Tuning an antibody Fv against a Nitrospira McjB domain protein

The target is the microcin J25-processing protein McjB C-terminal domain-containing protein from Nitrospira.

Target sequence: MSGLVSKYVTIAQAGATILRVRWLSRRRKLPQVLAILSRAATVTVGSRTRIDDAVYYTDRWLELFPFQARGNCFPRTLALYSIARRAGYPVQFHCGVRRRGSGLDGHAWLTLNGSAFYEMNEDWKSFTVTFSYTV

Starting antibody Fv: VH: QITLKESGPTLVKPTQTLTLTCTVSGFSRKYPRDNWIRQPPGKALEWLGVIYQSGRKDYNAAFMSRLTITKDNSKNQVVLTMNNMDPVDTATYYCARSYYGGGSGGFIYWGQGTLVTVSS VL: DIQMTQSPSSLSASVGDRVTITCKASQDIDGYLAWYQQKPGKAPKLLIYDADNRHTGVPDRFSGSGYGTDFTFTISSLQPEDIATYFCQQGYELPFTFGQGTKLEIK

Structure prediction before any mutation:
């Protein structure tokens, strides 16, 4: 399989994963979605670079769907959760809140062995965890 | 365009701690990863470790007991600290930048390198 | 750790010749292989990433191919400025590892 063919397969799989997690999120509550996504996990640890590529193309797909703050945070984190679990990485799911003026700002993120998993910056540390999912 | 430059001592005595600083300048695309790689004289390159934009780190297991990589975003600096240096650690040390997605396993930008000699 | 074995260790060729260097991985690395050029006293320069993609600004005479464990790097028509040592590197899993290098000389 050439590098080009592998790239297009990865792009398509990222898109399909986003659609799947959005569909699940409309029909199930968050703990049930995470339980479903955890069942697809394998014991075989995949290439770190293959995970990098999958995350990269997931983010490119989400740029084409410019949802506001509520739209992309959870779909992204759920898609990455599915991708990582299928590749054998035991990521943990978290979400939390922080004060923003008179209201609350929310965020979801993943950790692997206590470290952030593909967060854009260290901003995730400013959130107070309200929910975590551990298998 | 990214420029990387290593700085620090060029001579270290056995058992001492080596500290090297990589200064990064220029415009960068999203999610850079800064790696430390060394090349002993006449030998293959050895990957030492990486620090991600998030602050996460991964180290080569062969060195992780004495290796620390940190970064200072305010100064655009990545710092390598290696304890208990030995003459076999004599090498040219490079910092190199990689990115995830499309060649994420390769090193696109390299510093000029700095030769560190470990001798008594 | 994944071992990267290059052959030949050195090579002498004339300007205009087609040059081929091979790299073998000790296990399947898909297509996550890079090729570098390193001139004496200089840092390596990325030529090929993901086995067969030329990096920006790299001349057309440089190419790569392969998948799995066996990879090939080719210079279609050797130029005088191509005198260097060439390395492969697997980017499949940590720690990233490099071949020992192939020293290329002009006759």
């Amino acid at each position: 399989m050439s590098g080009l063919v592998s790239k297009y397969v990865t792009i398509a799989q990222a898109g399909a994963t986003i659609l799947r997690v959005r569909w699940l999120s409309r029909r199930r509550k968050l703990p049930q979605v995470l339980a479903i996504l955890s069942r697809a996990a394998t014991v075989t640890v995949g290439s770190r670079t293959r995970i990098d590529d999958a995350v990269y193309y997931t983010d490119r797909w989400l740029e084409l769907f410019p949802f506001q703050a509520r739209g992309n945070c959870f779909p992204r984190t759920l898609a990455l959760y599915s991708i990582a679990r299928r590749a054998g990485y035991p990521v943990q799911f978290h979400c939390g809140v922080r004060r923003r003026g008179s209201g609350l700002d929310g965020h979801a993120w993943l950790t692997l062995n206590g470290s952030a998993f593909y967060e854009m910056n260290e901003d995730w540390k400013s959130f107070t965890v309200t929910f975590s999912y551990t298998v | 365009q990214i420029t990387l430059k290593e700085s620090g001592p060029t001579l270290v005595k056995p058992t001492q701690t080596l500290t090297l600083t990589c200064t990064v300048s220029g415009f960068s695309r999203k999610y850079p990863r800064d790696n430390w790689i060394r090349q002993p004289p006449g030998k293959a390159l050895e990957w030492l470790g990486v620090i991600y934009q998030s602050g996460r780190k991964d180290y080569n297991a062969a060195f992780m007991s004495r290796l620390t990589i940190t970064k200072d975003n305010s100064k655009n600096q990545v710092v390598l600290t290696m304890n208990n240096m030995d003459p076999v650690d004599t090498a040219t040390y490079y910092c190199a930048r990689s990115y995830y997605g499309g060649g994420s396993g390769g090193f696109i930008y390299w510093g000029q390198g700095t030769l560190v000699t470990v001798s008594s | 750790d994944i071992q990267m074995t290059q052959s030949p260790s050195s090579l002498s060729a004339s300007v205009g010749d087609r040059v081929t260097i091979t790299c073998k991985a000790s296990q399947d690395i898909d297509g996550y292989l890079a090729w570098y050029q390193q001139k004496p006293g200089k840092a390596p320069k990325l030529l090929i990433y993901d086995a067969d993609n030329r990096h920006t600004g790299v001349p057309d005479r440089f190419s790569g191919s392969g998948y799995g464990t066996d990879f090939t790097f080719t210079i279609s028509s050797l130029q005088p400025e191509d005198i260097a040592t060439y390395f492969c590197q697997q980017g499949y899993e940590l720690p990233f590892t490099f071949g020992q290098g192939t020293k290329l000389e002009i006759k």

Every structure and binding outcome described here is a computational prediction, and none has been measured.

Trial 1 makes the replacement L:G91H in CDR-L3 (H: and L: mark the binder's heavy and light chains, target residues have no prefix, and each chain is numbered sequentially). The glycine hydrogen-bonds to T49 through its backbone. The replacement is predicted to help binding, and this variant becomes the parent sequence, on which further trials build. Histidine keeps the backbone bond, while H:Q53 gains packing against M120. The local contacts do not explain the improvement.

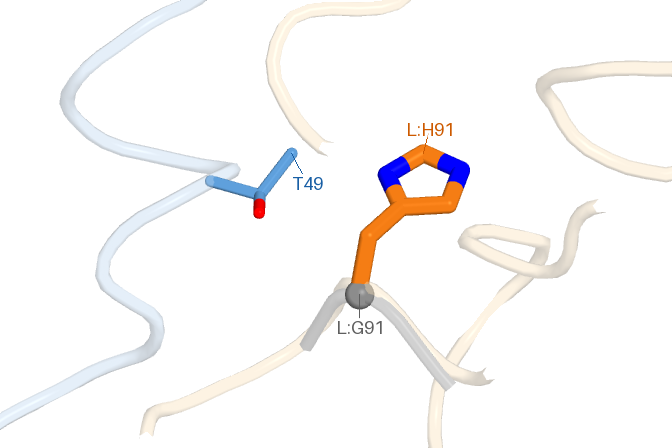
L:G91H beside T49, with the old side chain in gray, the new one in orange and target residues in blue. These views use one predicted model apiece and draw its polar contacts as dashes; the text counts only contacts that most of the models share.

Trial 2 tests H:R33N in CDR-H1, where arginine forms a salt bridge with D52 on a target helix. With asparagine in place, the binder is predicted to fall far short of the parent sequence. No reliable pose emerges, but a short, neutral amide probably cannot replace arginine's reach and charge.

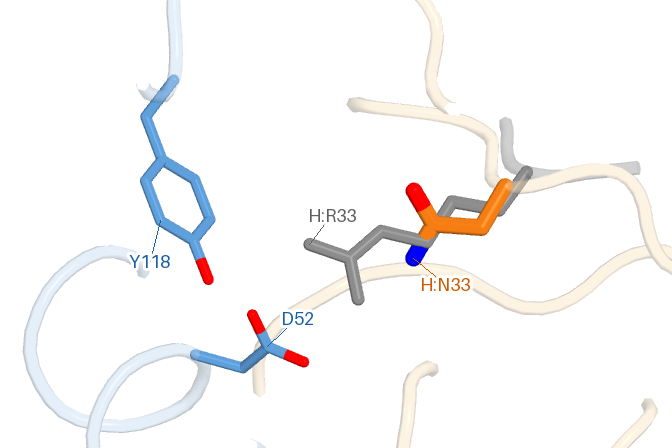
H:R33N with target residues D52 and Y118.

Trial 3 combines H:Y100D in CDR-H3 with L:L94Q in CDR-L3. The tyrosine rests against D52, V55 and Y56 and hydrogen-bonds to D59, while the leucine only grazes R48. According to the prediction, this variant binds worse than the parent sequence. Its placement is uncertain. A carboxylate near D52 and D59 is a plausible liability, though the two replacements cannot be judged separately.

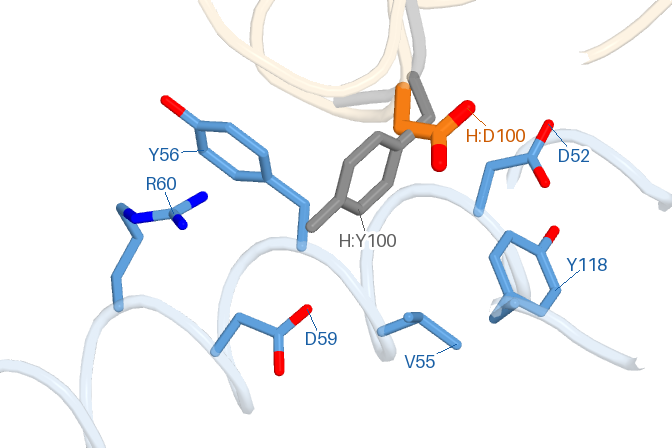
H:Y100D with target residues D52, V55, Y56 and D59.

Trial 4 introduces L:D30T in CDR-L1, at an aspartate that forms a salt bridge with R50. Predicted affinity is diminished relative to the parent sequence. The new contacts cannot be read with confidence, but threonine has no charge to offer R50, which likely accounts for the loss.

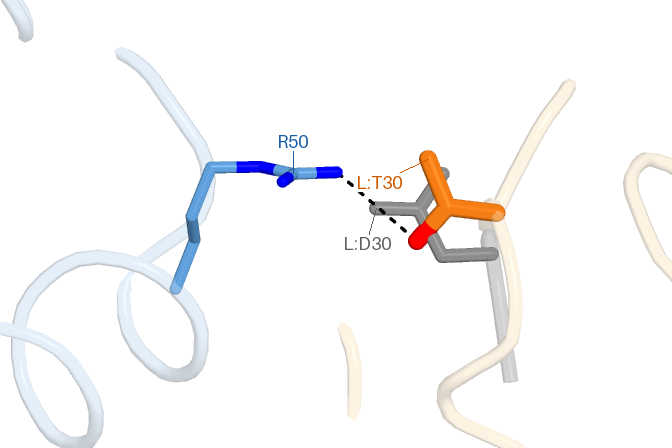
L:D30T beside target residue R50.

Trial 5 makes L:N53Y in CDR-L2, where asparagine lightly brushes K7. The computed result is a large loss of binding relative to the parent sequence. There is no dependable pose, and so faint an original contact does not explain the size of the effect. The ring may simply be too bulky here.

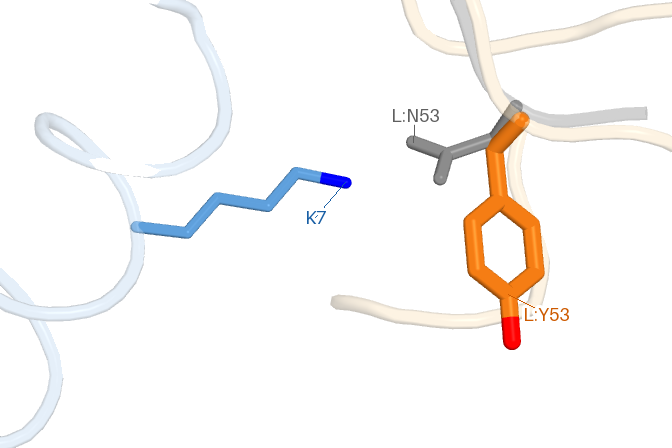
L:N53Y beside target residue K7.

Trial 6 tests L:F96L, at a CDR-L3 residue with no consistent target contact. When leucine enters the parent sequence, predicted binding declines. The complex is not confidently modelled, and contacts offer no explanation. This part of an antibody often packs between the two variable domains, so the ring may support the binding loops from behind.

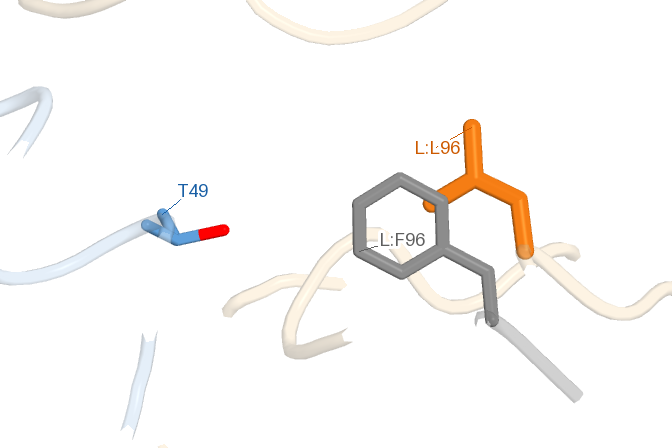
L:F96L with target residue T49.

Trial 7 makes L:Y92D in CDR-L3. The tyrosine lies against S47, and its backbone hydrogen-bonds to S47 and to the backbone of R48. In the prediction, the replacement hurts binding compared with the parent sequence. The new arrangement is unresolved. Aspartate could in principle make the same backbone bonds, so the cost probably comes from losing the ring or adding a charge.

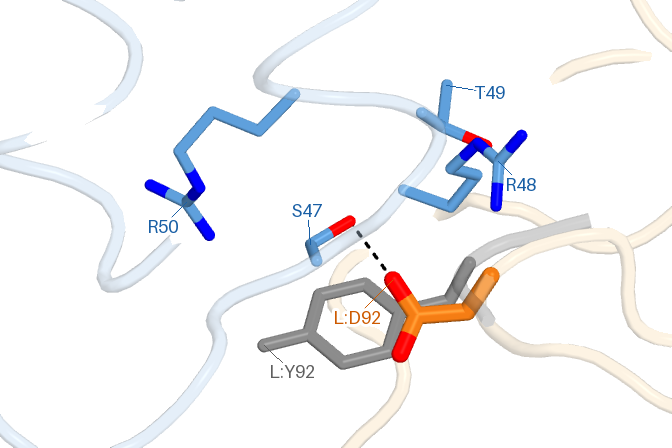
L:Y92D with target residues S47, R48, T49 and R50.

Trial 8 introduces H:S54Q in CDR-H2, where serine makes glancing contact with A116, E119 and E122. With glutamine in place, modelled binding roughly matches that of the parent sequence, which is kept. Glutamine still skims E119 and E122, but H:Q53 loses its hydrogen bond and packing with M120, and H:R56 leaves S115. Those contacts can apparently shift at little net cost.

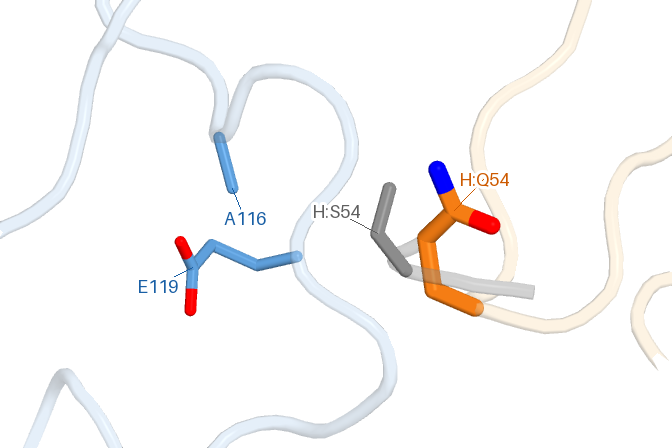
H:S54Q with target residues A116 and E119.

Trial 9 pairs H:S104T in CDR-H3 with L:D52W in CDR-L2. The serine just reaches T49, D52 and D53, while the binder's aspartate has no stable target contact. The variant is predicted to bind less well than the parent sequence. It yields no trustworthy pose. Both replacements add bulk, and either could be responsible.

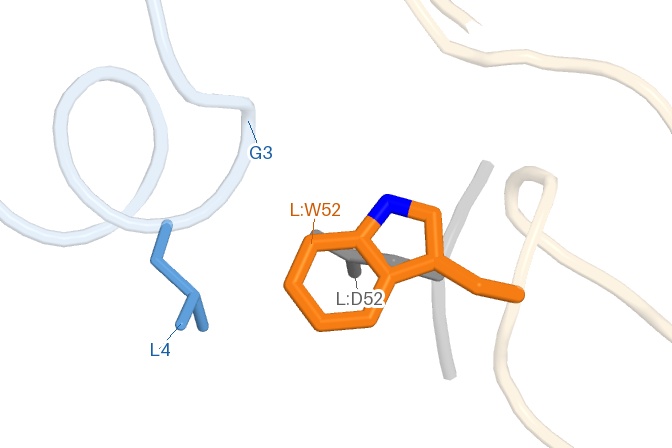
L:D52W with target residues G3 and L4.

Trial 10 tests H:Y100R, replacing the tyrosine that covers D52, V55 and Y56 and bonds to D59. Computed affinity drops below that of the parent sequence. The arginine cannot be placed reliably. Although a positive charge might seem suited to the nearby aspartates, it apparently does not make up for the ring's packing.

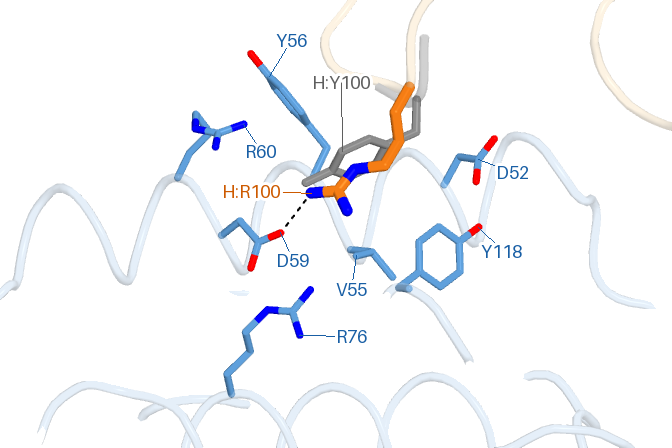
H:Y100R with target residues D52, V55, Y56, D59, R60 and R76.

Trial 11 makes H:S104I, at the serine on the fringe of T49, D52 and D53. The predicted result is a loss of binding relative to the parent sequence. Its contacts are uncertain, but a branched, nonpolar side chain may crowd this polar patch. Crowding would also fit trial 9, since threonine is branched too.

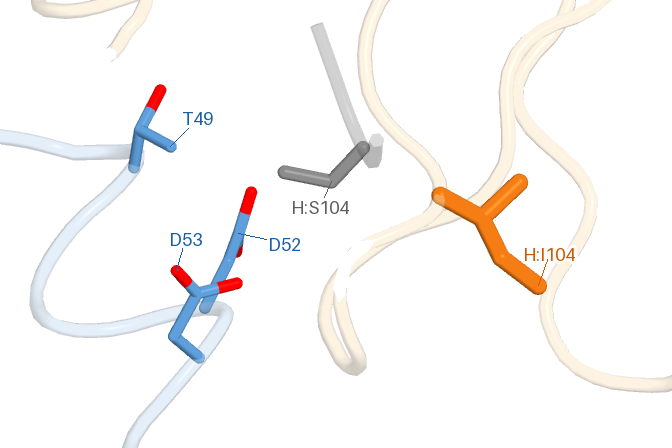
H:S104I laid onto the earlier design's pose, with target residues T49, D52 and D53.

Trial 12 introduces H:Y100N, again at the tyrosine contacting D52, V55, Y56 and D59. When it enters the parent sequence, predicted binding declines sharply. No convincing pose is found. Aspartate, arginine and asparagine differ in charge, yet all appear in poorer variants, suggesting that this helical surface needs nonpolar packing.

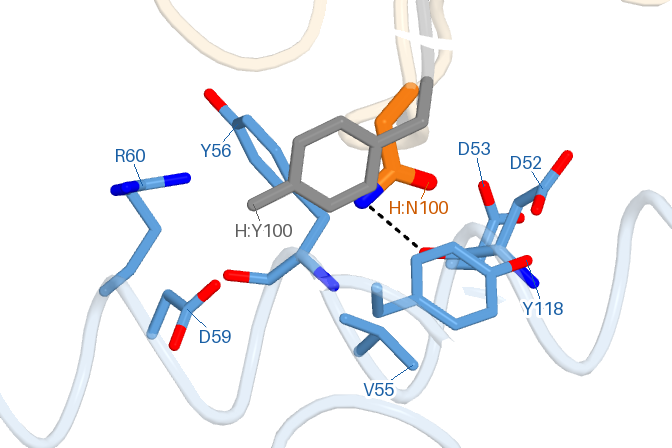
H:Y100N with target residues D52, V55, Y56, D59 and Y118.

Trial 13 tests L:L94R, at the leucine that grazes R48. The replacement is predicted neither to help nor to hurt appreciably, and the parent sequence stays. The new arginine puts positive charge near R48, the salt bridge from H:D58 to R48 disappears, and packing on M120 and S115 is lost. These changes look unfavorable and do not explain the even outcome.

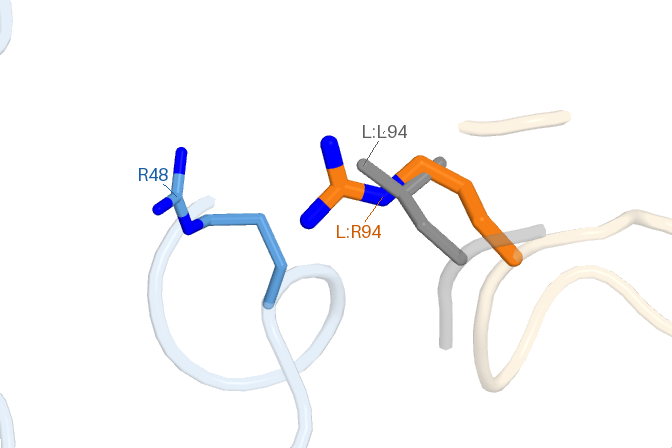
L:L94R beside target residue R48.

Trial 14 makes H:R56S in CDR-H2. This arginine leans on S115 and sits close to the likewise positive R48. With serine in place, the binder outperforms the parent sequence in the prediction and takes its place. Serine hydrogen-bonds to the backbone of A116, the backbone of H:S54 bonds to W124, and H:Y100 gains packing on Y118. Meanwhile, H:Y100 loses its bond to D59, and L:Y32 loses its packing on R50 and its bond to D53. Relief of charge repulsion and a closer fit of CDR-H2 probably outweigh those losses.

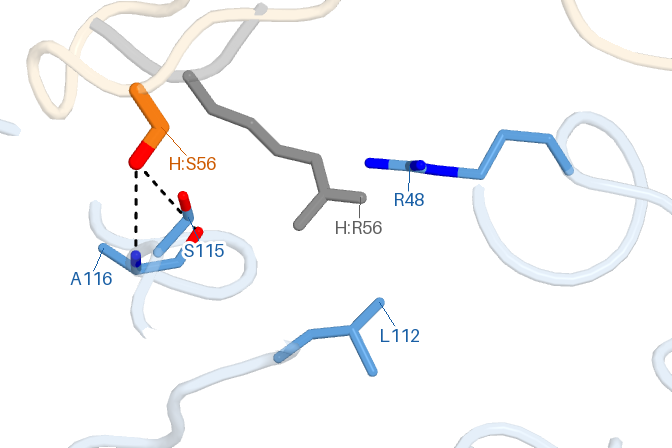
H:R56S with target residues R48, L112, S115 and A116.

Trial 15 combines H:Y100L with L:H91Y. The tyrosine now packs against D52, V55, Y56 and Y118, and the histidine holds T49 by a backbone hydrogen bond. According to the prediction, the variant binds better than the parent sequence, and both replacements are carried forward. Leucine retains packing on D52, Y56 and Y118, while L:Y91 keeps the backbone bond and adds packing on T49. The backbone of H:G102 bonds to D53, L:Y32 recovers its contacts with R50 and D53, and H:R33 is no longer close to R48. Leucine fits the idea that H:100 needs nonpolar surface, but neither replacement can be credited alone.

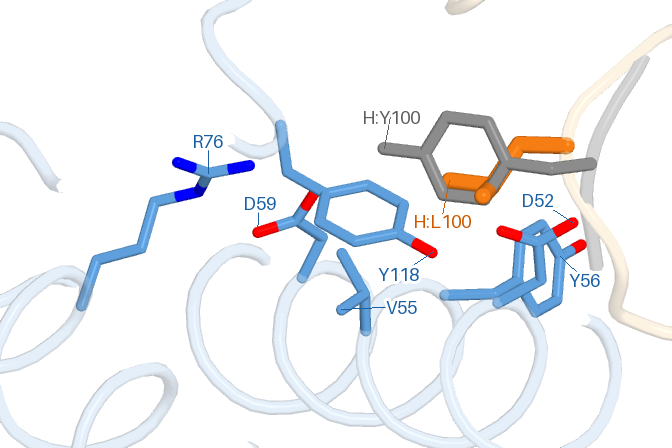
H:Y100L with target residues D52, V55, Y56 and Y118.

Trial 16 tests H:S56R, restoring arginine where serine bonds to the backbone of A116. Predicted affinity is greatly diminished versus the parent sequence. Arginine again lies on S115 and near R48. H:S54 loses its contacts with E119 and W124, and the framework residue H:K71 loses a salt bridge with E122. Together with trial 14, this suggests that a long, positive side chain here repels R48 and disturbs neighboring contacts.

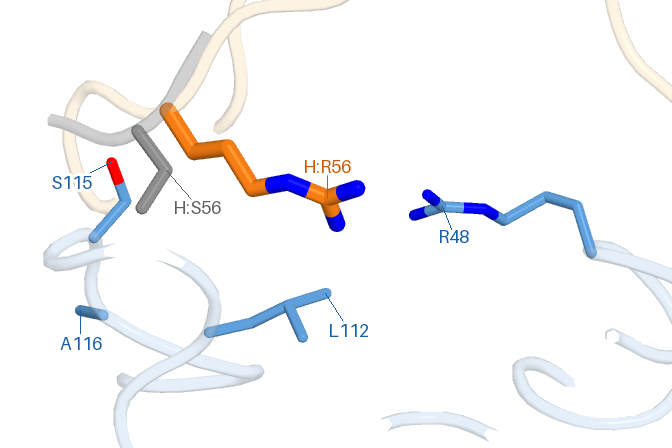
H:S56R with target residues R48, L112, S115 and A116.

Trial 17 pairs H:G102V in CDR-H3 with L:D30N. The glycine's backbone bonds to D53, and the aspartate forms the salt bridge with R50. The computed result is weaker binding than the parent sequence. Both interactions vanish, leaving valine in faint contact with Y57 and asparagine with R50. H:S104 gains a hydrogen bond to D52, but H:L100 comes away from Y56 and Y118. The lost charge echoes trial 4, and valine may distort the loop, though their shares are unknown.

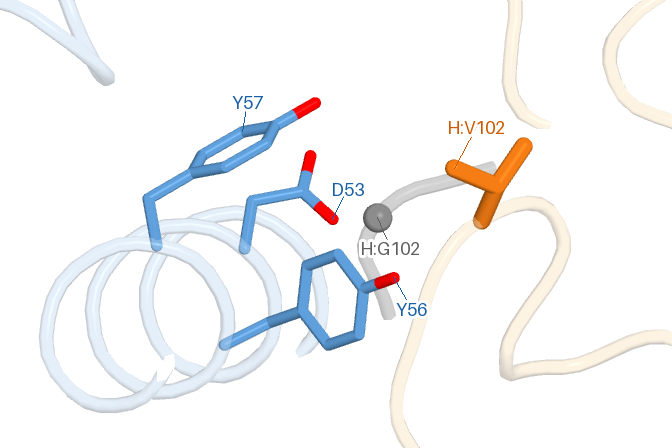
H:G102V with target residues D53, Y56 and Y57.

The best design overall comes from trial 15 and differs from the start by H:R56S, H:Y100L and L:G91Y. It is predicted to bind far better than the starting Fv, with moderate confidence in the modelled interface.

Final sequence: VH: QITLKESGPTLVKPTQTLTLTCTVSGFSRKYPRDNWIRQPPGKALEWLGVIYQSGSKDYNAAFMSRLTITKDNSKNQVVLTMNNMDPVDTATYYCARSYLGGGSGGFIYWGQGTLVTVSS VL: DIQMTQSPSSLSASVGDRVTITCKASQDIDGYLAWYQQKPGKAPKLLIYDADNRHTGVPDRFSGSGYGTDFTFTISSLQPEDIATYFCQQYYELPFTFGQGTKLEIK

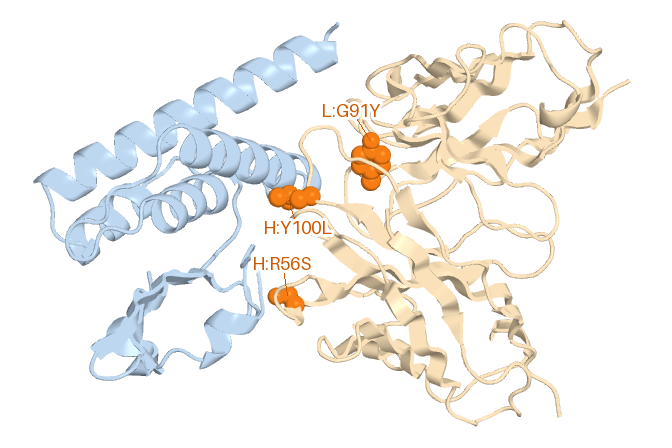
The whole final complex, with the target in pale blue, the binder in pale orange and side chains that differ from the start as orange spheres.

The predictions favor a binder that complements the charges along the target's helical stretch from R48 to D53. That means arginine at H:33 for D52 and aspartate at L:30 for R50. H:D58 also pairs with R48, although one variant loses that bridge without an evident penalty. Around these charges, the favored design packs tyrosines at L:32, L:91 and L:92 against S47, T49, R50 and D53. At H:100, it uses a side chain with ample nonpolar surface, leucine or tyrosine, against Y56 and Y118.

Small residues are favored at H:56, where serine reaches the backbone of A116, at H:104, and probably at H:102, where glycine's backbone meets D53. The predictions argue against arginine at H:56, charged or small polar residues at H:100, aspartate at L:92, and neutralizing H:R33 or L:D30. They also favor keeping L:N53 and L:F96, even though neither makes much contact with the target.